Interviewer: The target is a protein adenylyltransferase, with this sequence: MQTARVRTLEDVQKILRAHRKELSEKYGVKRIGVFGSYSRNEQRPDSDVDILVEFKQPVGLIEFIRLQKYLEELLGVRVDLVTKGALKRRIRERILKEVKYV

The starting antibody Fv, numbered sequentially along each chain, is: VH: EVQLVESGGGLVQPGGSLRLSCAASGFDVGNYLMNWVRQAPGKGLEWVGQINEEDLGGTTHYAESVKGRFTISRDDSKNSLYLQMNSLKTEDTAVYYCARIAVGSRKGKDYWGQGTTVTVSS VL: DIVMTQTPLSLSVTPGQPASISCKSSQSFLDKVLESLINWVLQKPGQSPQRLIYEVSNRASGVPDRFSGSGSGTDFTLKISRVEAEDVGVYYCMQVGDSFTFGQGTKLEIK

Co-folded model of the target and the binder:
Amino acid sequence: MQTARVRTLEDVQKILRAHRKELSEKYGVKRIGVFGSYSRNEQRPDSDVDILVEFKQPVGLIEFIRLQKYLEELLGVRVDLVTKGALKRRIRERILKEVKYV
Amino acid sequence: EVQLVESGGGLVQPGGSLRLSCAASGFDVGNYLMNWVRQAPGKGLEWVGQINEEDLGGTTHYAESVKGRFTISRDDSKNSLYLQMNSLKTEDTAVYYCARIAVGSRKGKDYWGQGTTVTVSS
Amino acid sequence: DIVMTQTPLSLSVTPGQPASISCKSSQSFLDKVLESLINWVLQKPGQSPQRLIYEVSNRASGVPDRFSGSGSGTDFTLKISRVEAEDVGVYYCMQVGDSFTFGQGTKLEIK
Repeated sequence: MQTARVRTLEDVQKILRAHRKELSEKYGVKRIGVFGSYSRNEQRPDSDVDILVEFKQPVGLIEFIRLQKYLEELLGVRVDLVTKGALKRRIRERILKEVKYV
Repeated sequence: EVQLVESGGGLVQPGGSLRLSCAASGFDVGNYLMNWVRQAPGKGLEWVGQINEEDLGGTTHYAESVKGRFTISRDDSKNSLYLQMNSLKTEDTAVYYCARIAVGSRKGKDYWGQGTTVTVSS
Repeated sequence: DIVMTQTPLSLSVTPGQPASISCKSSQSFLDKVLESLINWVLQKPGQSPQRLIYEVSNRASGVPDRFSGSGSGTDFTLKISRVEAEDVGVYYCMQVGDSFTFGQGTKLEIK
């Protein structure tokens, strides 16, 4: 299924909300949010969407990448998918304050 | 700045054991997929094994050539990765690298240590 | 067990000429995610390996556009449109997953 390219935080959030059940049931997502340029409304046309994910239970590497590619298909843009632990220590607190959860 | 420094290499007899260490700085070792890769003299790169990040289960996987003999572990308090090598064979002779190899991300960078040399010889 | 087979294993090229390196998997990948995780790295003499191509066809940061990757199924290719002296070294294809698999390597030399 081809989808239109997202342009704003609201576009991203709408799509993520619409797929909340599949994200939870198929991909094990507990919580998912947008941070970075999209969350600050500073994105450019070539910006990746920065997405923070938390899982109900740990998933393996391949399932993590499968989720990333699923999100790229849904959003029509490149996705930088990260877990809470993968955030750099210096900016982790700032990112967690700015993230817009769905 | 990200750095990886291997240590613990040396000369060991067949059947012996050796523990390699990889000290990481500039990032938390438990938050990334970490790999051991080796290169025998005059040969190509050979993946040895990996340990996944904690948020993704912290699972380990090994090349068939070392399974059952080598064990990867991580110590978060020392920000270090380890390779315990038991029942060493002459074909285990190589330079051993620890590496943070990016997967599925254009923004990710690869970081390699300088390597530590293991020689298994009678 | 999937084996990645590179051809040729050695390549001697006149500067300015193109080069092409093939990487074939021993079996079809059953998972399209695994298929998309084919990478190319270069180990220059005396250096650590460096990423050239990730996800089949994407150049890593700082890699010149004379390097390109392509492929699908079991067949993947790295092309260098114009070989330069600094391109000498050993090229590896690499498949990522629950295990990493390297090809045997292709040594590139300048004639």

Designer: Every structure and outcome here comes from prediction rather than measurement.

Interviewer: The first variant has threonine in place of heavy-chain Gly104, whose backbone hydrogen-bonds to target Gln68, and glutamine in place of heavy-chain Gly108, which has no steady target contact. Better, worse or tie?

Designer: Better, by prediction, so it becomes the template, the design we build on. Thr104 only grazes target Phe64 and Gln68, and Gln108 makes no lasting contact. Light-chain Tyr54 gains a hydrogen bond to target Arg78, while heavy-chain Lys107 loses its salt bridge to target Asp48. Replacing glycines may stiffen CDR-H3, but neither substitution can be credited alone.

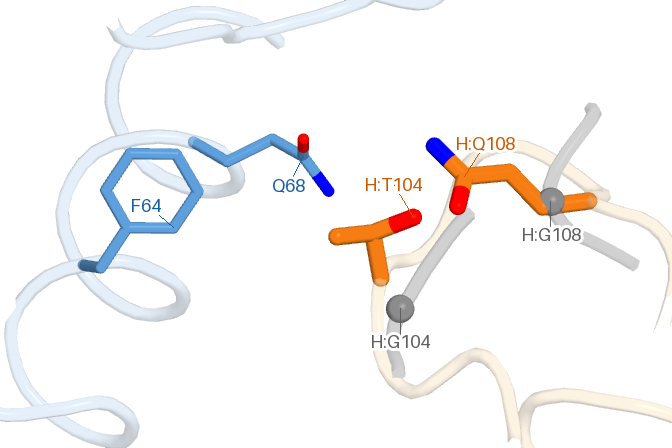
Heavy-chain Thr104 and Gln108 replace glycines, shown with target Phe64 and Gln68 (old residues gray, new orange, target blue). Only one of the repeated predictions is pictured each time, with dashes for its possible hydrogen bonds; the description keeps to bonds found in a majority of the models.

Interviewer: Take glycine back in place of heavy-chain Thr104, with its faint contacts, plus valine in place of light-chain Ser99, which has no steady ones. Does the target get a stronger partner?

Designer: No, a predicted equivalent, so the template stays. Gly104 recovers its bond to target Gln68, Val99 finds no partner, and light-chain Asn58 loses a hydrogen bond to target Arg78. The threonine may be dispensable, unless the valine masks its loss.

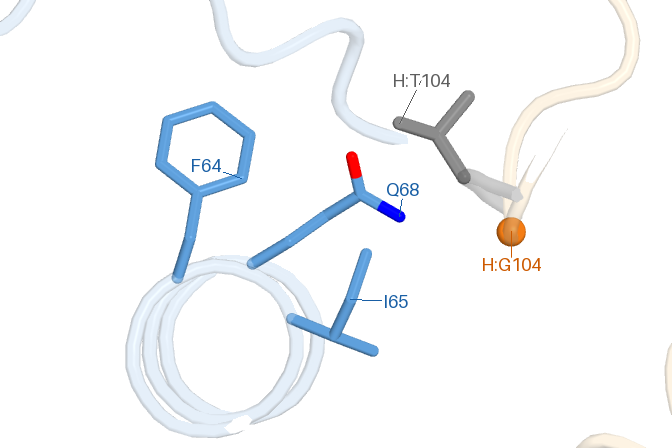
Glycine in place of heavy-chain Thr104, with target Phe64, Ile65 and Gln68.

Interviewer: Heavy-chain Val103 rests against target Leu61 and Ile65. Were the binder to carry phenylalanine there, how would it fare?

Designer: Likely on par with the template. The ring also reaches target Phe64, and heavy-chain Arg106 meets target Arg78, but heavy-chain Leu56 leaves target Leu61. The gains and loss may cancel.

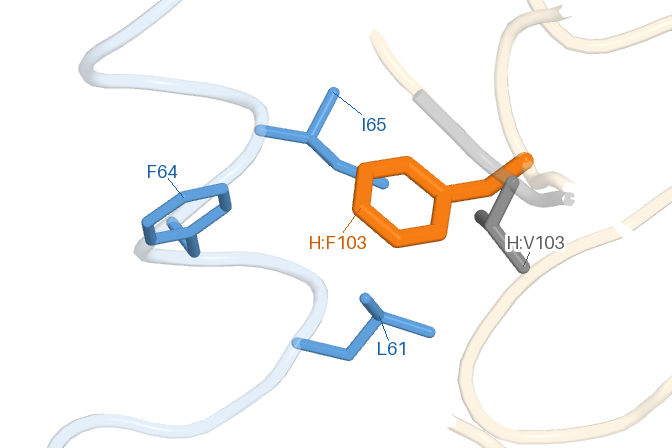
Phenylalanine in place of heavy-chain Val103, with target Leu61, Phe64 and Ile65.

Interviewer: Up, down or flat: binding with asparagine in place of heavy-chain Tyr32, which brushes target Ala86?

Designer: Predicted up, and this becomes the template. Asn32 has no stable target contact, but heavy-chain Arg106 now forms a salt bridge with target Glu72, while nearing the like-charged target Lys69. The benefit seems indirect.

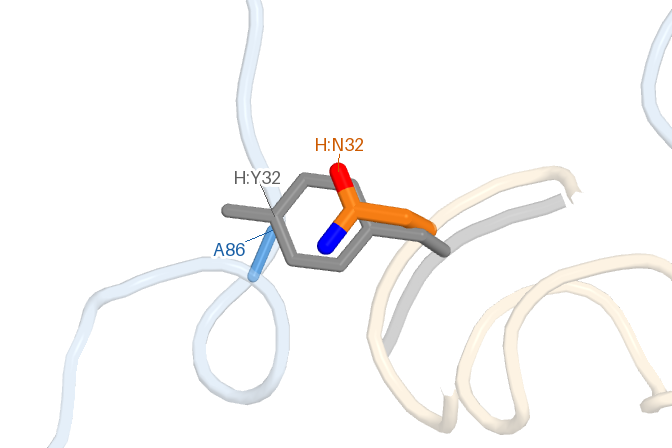
Asparagine in place of heavy-chain Tyr32, with target Ala86.

Interviewer: Heavy-chain Gly57 skims target Pro58 and Val59. Tell me whether tyrosine in its place affects binding.

Designer: It seems to: predicted binding weakens sharply. The tyrosine lies against target Pro58, but heavy-chain Glu53 loses its hydrogen bond to target Thr83, and heavy-chain Asn31 and Thr104 lose their packing against target Gly85 and Phe64, respectively. The ring probably cannot fit without shifting the binder.

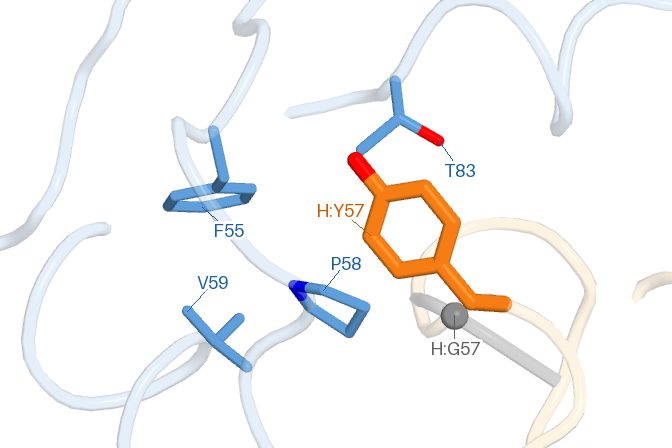
Tyrosine in place of heavy-chain Gly57, with target Pro58, Val59 and Thr83, and the old binder overlaid on the new pose.

Interviewer: In this template, heavy-chain Thr104 sits against target Phe64 and Ile65. Is a methionine variant worse at binding?

Designer: Yes, worse as modelled. Methionine contacts target Ile65 and Gln68 but gives up Phe64, and heavy-chain Ser105 loses a hydrogen bond to target Asp80. The longer side chain may displace the loop.

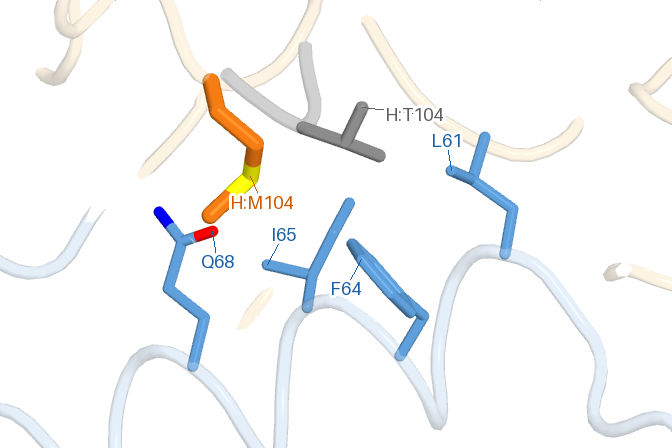
Methionine in place of heavy-chain Thr104, with target Phe64, Ile65 and Gln68.

Interviewer: Heavy-chain Asp55 hydrogen-bonds to target Thr83 and the backbone of target Gly85. Tag the histidine variant: better, worse or tie.

Designer: Worse, in the prediction. Histidine keeps the Thr83 bond and leans on target Gly85 and Ala86, but both it and heavy-chain Asn31 lack the bond to Gly85. Heavy-chain Glu53 also loses its bond to Thr83. A compact carboxylate apparently fits this polar network better.

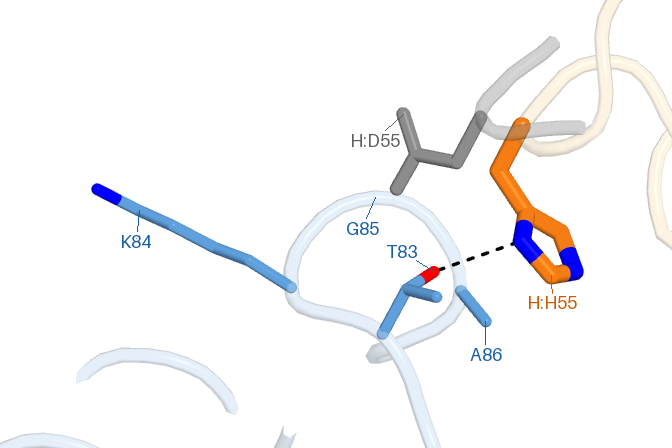
Histidine in place of heavy-chain Asp55, with target Thr83, Gly85 and Ala86.

Interviewer: Light-chain Leu37 packs against target Ile65. Does tryptophan in its place give the target a stronger partner?

Designer: No, one predicted to be weaker. Tryptophan still meets Ile65, and light-chain Val33 gains contact with target Lys69, so the contacts don't explain the decline.

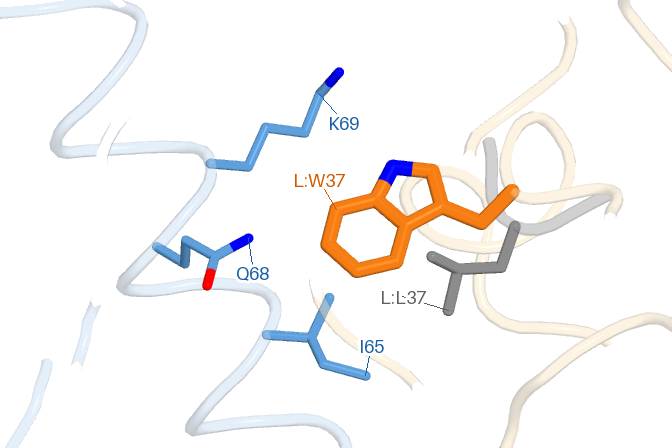
Tryptophan in place of light-chain Leu37, with target Ile65, Gln68 and Lys69.

Interviewer: How would the binder fare with glutamine in place of heavy-chain Asn52, which scarcely reaches target Leu61?

Designer: Likely better than the template, which it now replaces. Gln52 packs against Leu61 and hydrogen-bonds to its backbone. Heavy-chain Leu56 also settles against target Gly60 with a backbone-to-backbone hydrogen bond, though heavy-chain Glu53 loses its bond to target Thr83. The extra methylene plausibly brings the amide within reach of the start of the target helix, where backbone groups often lack partners.

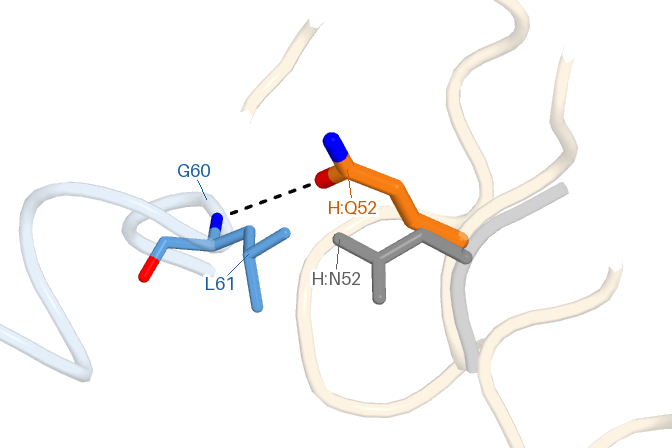
Glutamine in place of heavy-chain Asn52, with target Gly60 and Leu61.

Interviewer: Heavy-chain Leu33 lightly touches target Leu61. With phenylalanine there, is binding up, down or flat?

Designer: Down, as computed. The ring makes fuller contact with Leu61 and no other contact is lost, leaving the cause unclear.

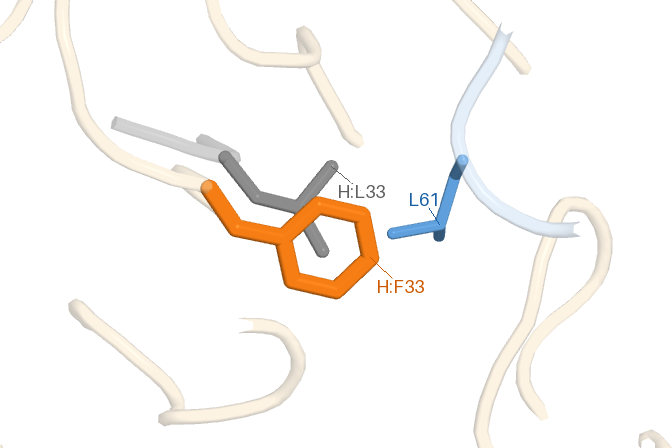
Phenylalanine in place of heavy-chain Leu33, with target Leu61.

Interviewer: Tell me whether serine in place of heavy-chain Thr104, still against target Phe64 and Ile65, affects binding.

Designer: It doesn't appear to in the prediction. Serine gives up that packing and merely brushes target Gln68, suggesting that threonine's methyl group contributes little.

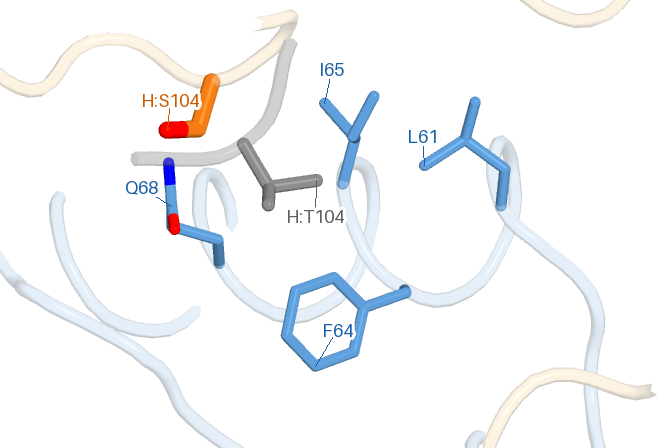
Serine in place of heavy-chain Thr104, with target Phe64, Ile65 and Gln68.

Interviewer: Consider tyrosine in place of heavy-chain Leu33, beside target Leu61, with isoleucine in place of heavy-chain Asp55, bonded to target Thr83 and Gly85. Is that variant worse at binding?

Designer: Yes, predicted to be far worse. Tyrosine packs against Leu61 and isoleucine against Thr83, and light-chain Asn58 gains a hydrogen bond to target Arg78, but the aspartate's hydrogen bonds vanish. That loss is a plausible cause, although an aromatic ring at position 33 may share the blame.

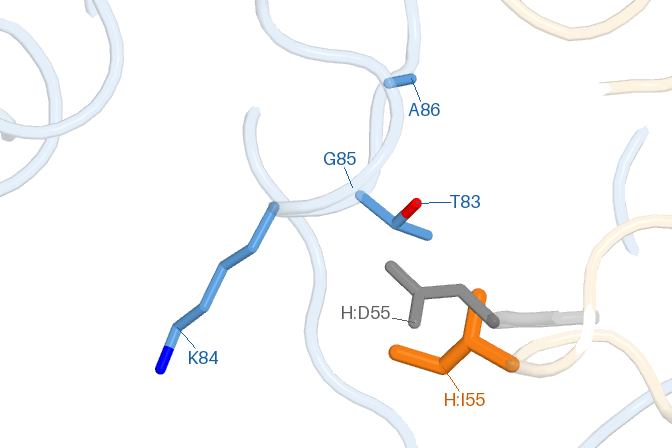
Isoleucine in place of heavy-chain Asp55, with target Thr83, Gly85 and Ala86.

Interviewer: Light-chain Gly97 grazes target Leu61 and Ile62. Is phenylalanine in its place better, worse or a tie?

Designer: Worse, as modelled. The ring rests on Ile62, but light-chain Ser36 loses its hydrogen bond to target Lys69. Added bulk in CDR-L3 may nudge the light chain out of position.

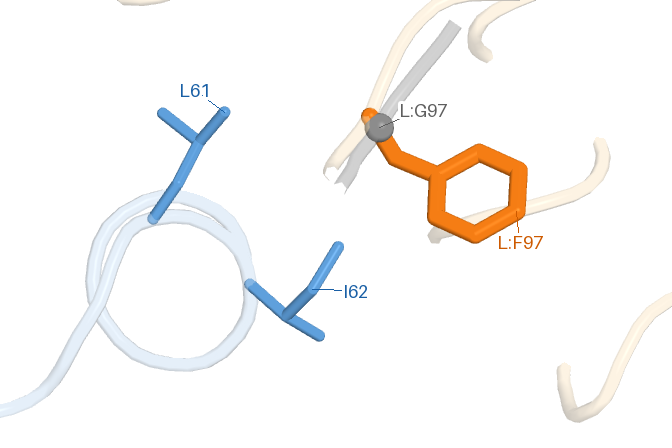
Phenylalanine in place of light-chain Gly97, with target Leu61 and Ile62.

Interviewer: Light-chain Asp31 forms a salt bridge with target Arg66, and light-chain Asp98 skims target Leu61 and Ile62. Do tryptophan in place of Asp31 and leucine in place of Asp98 make a stronger partner?

Designer: No, a much weaker one by prediction. Both new residues contact Ile62, and tryptophan lies against Arg66, but the salt bridge is gone. Heavy-chain Gln52 and Leu56 lose their bonds to the target backbone, and heavy-chain Val103 leaves Leu61. Light-chain Glu55 nears the like-charged target Glu72, though light-chain Asn58 gains a bond to target Arg78. Trading charge for bulk seems to unsettle both chains, but the substitutions' effects can't be separated.

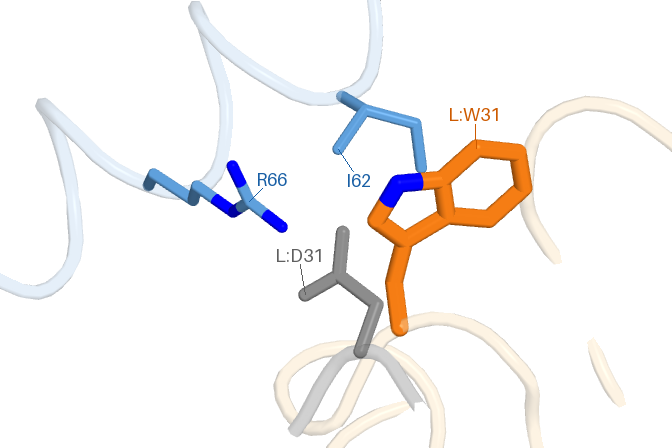
Tryptophan in place of light-chain Asp31, with target Ile62 and Arg66.

Interviewer: Heavy-chain Arg106 pairs with target Glu72, close to target Lys69. Were it histidine, how would the binder fare?

Designer: Likely level with the template. Histidine hydrogen-bonds to target Asp48 instead. That bond and relief from the lysine's repulsion may offset the lost salt bridge.

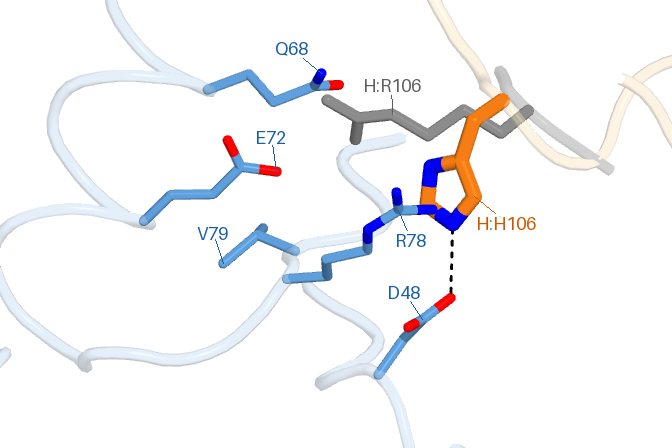
Histidine in place of heavy-chain Arg106, with target Asp48 and Glu72.

Interviewer: Take leucine in place of heavy-chain Thr104, against target Phe64 and Ile65, and arginine in place of heavy-chain Ser105, which just reaches target Asp80. Up, down or flat?

Designer: Predicted flat. Leucine covers target Leu61, Phe64 and Ile65, arginine meets target Val82, and light-chain Tyr54 bonds to target Arg78. Heavy-chain Val103 loses Leu61, however, so leucine may partly be taking over its neighbor's job.

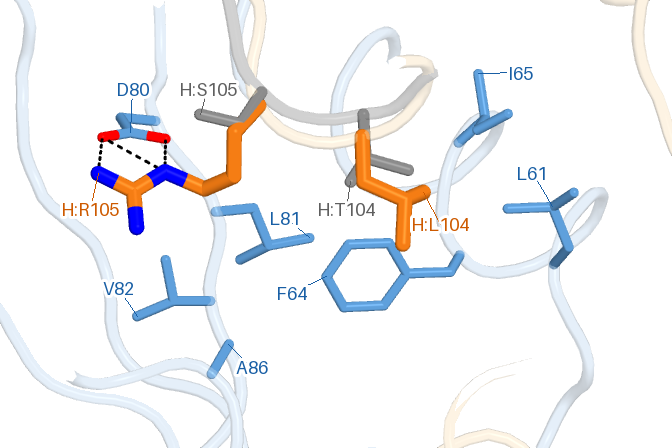
Leucine and arginine in place of heavy-chain Thr104 and Ser105, with target Leu61, Phe64, Ile65, Asp80 and Val82.

Interviewer: Heavy-chain Leu56 bonds to target Gly60 and nestles against it, Leu61 and Phe64, while light-chain Leu34 contacts target Ile62. Tell me whether glutamine in place of Leu56, with isoleucine in place of Leu34, affects binding.

Designer: It seems to: computed binding weakens greatly. Glutamine still touches Gly60 and Leu61 but loses Phe64 and the backbone bond. Isoleucine hardly reaches Ile62, and heavy-chain Gln52 stops packing against Leu61. Added polarity and altered branching may both loosen the fit on this hydrophobic patch.

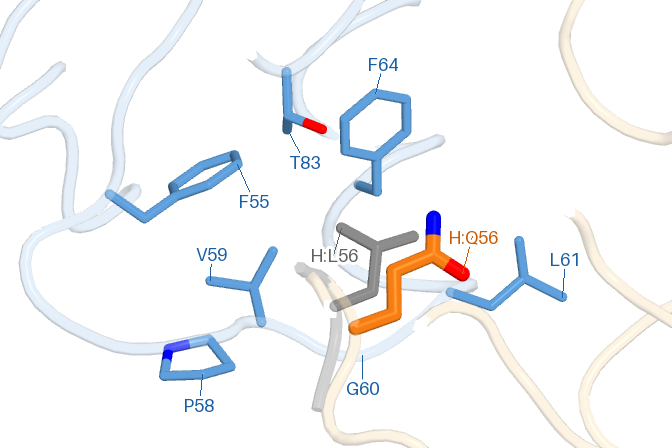
Glutamine in place of heavy-chain Leu56, with target Gly60, Leu61 and Phe64.

Interviewer: Which design comes out best overall?

Designer: The template carrying heavy-chain Asn32, Gln52, Thr104 and Gln108. It is predicted to be far better than the start, with a confidently modelled interface.

Its sequence is: VH: EVQLVESGGGLVQPGGSLRLSCAASGFDVGNNLMNWVRQAPGKGLEWVGQIQEEDLGGTTHYAESVKGRFTISRDDSKNSLYLQMNSLKTEDTAVYYCARIAVTSRKQKDYWGQGTTVTVSS VL: DIVMTQTPLSLSVTPGQPASISCKSSQSFLDKVLESLINWVLQKPGQSPQRLIYEVSNRASGVPDRFSGSGSGTDFTLKISRVEAEDVGVYYCMQVGDSFTFGQGTKLEIK

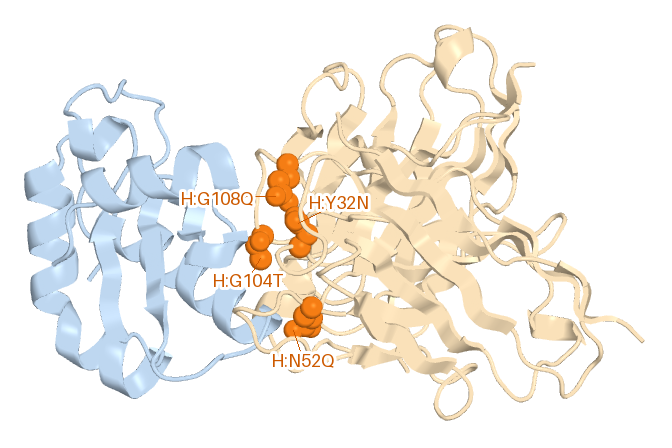
The final complex, with the target pale blue, the binder pale orange and the changed side chains as orange spheres.

Interviewer: What does this target want from a binder?

Designer: The predictions favor medium-sized aliphatic side chains over target Leu61, Ile62, Phe64 and Ile65, supplied by heavy-chain Leu56 and Val103 and light-chain Val33, Leu34 and Leu37. Around that patch, they favor polar groups of suitable reach: heavy-chain Gln52 for the backbone of target Leu61, heavy-chain Asp55 for target Thr83 and Gly85, and heavy-chain Asn31 for Gly85 too.

The favored design also keeps salt bridges from light-chain Asp31 and Glu55 to target Arg66 and Lys69, and from heavy-chain Asp28 and Lys107 to target Arg89 and Asp50, respectively. Asparagine is preferred to tyrosine at heavy-chain 32. Heavy-chain 103, 104 and 106 tolerate some change, though methionine at 104 fares worse.

The predictions disfavor aromatic rings at heavy-chain 33 and 57 and light-chain 37 and 97, and they disfavor giving up the polar bonds of heavy-chain Asp55 or light-chain Asp31 for extra bulk.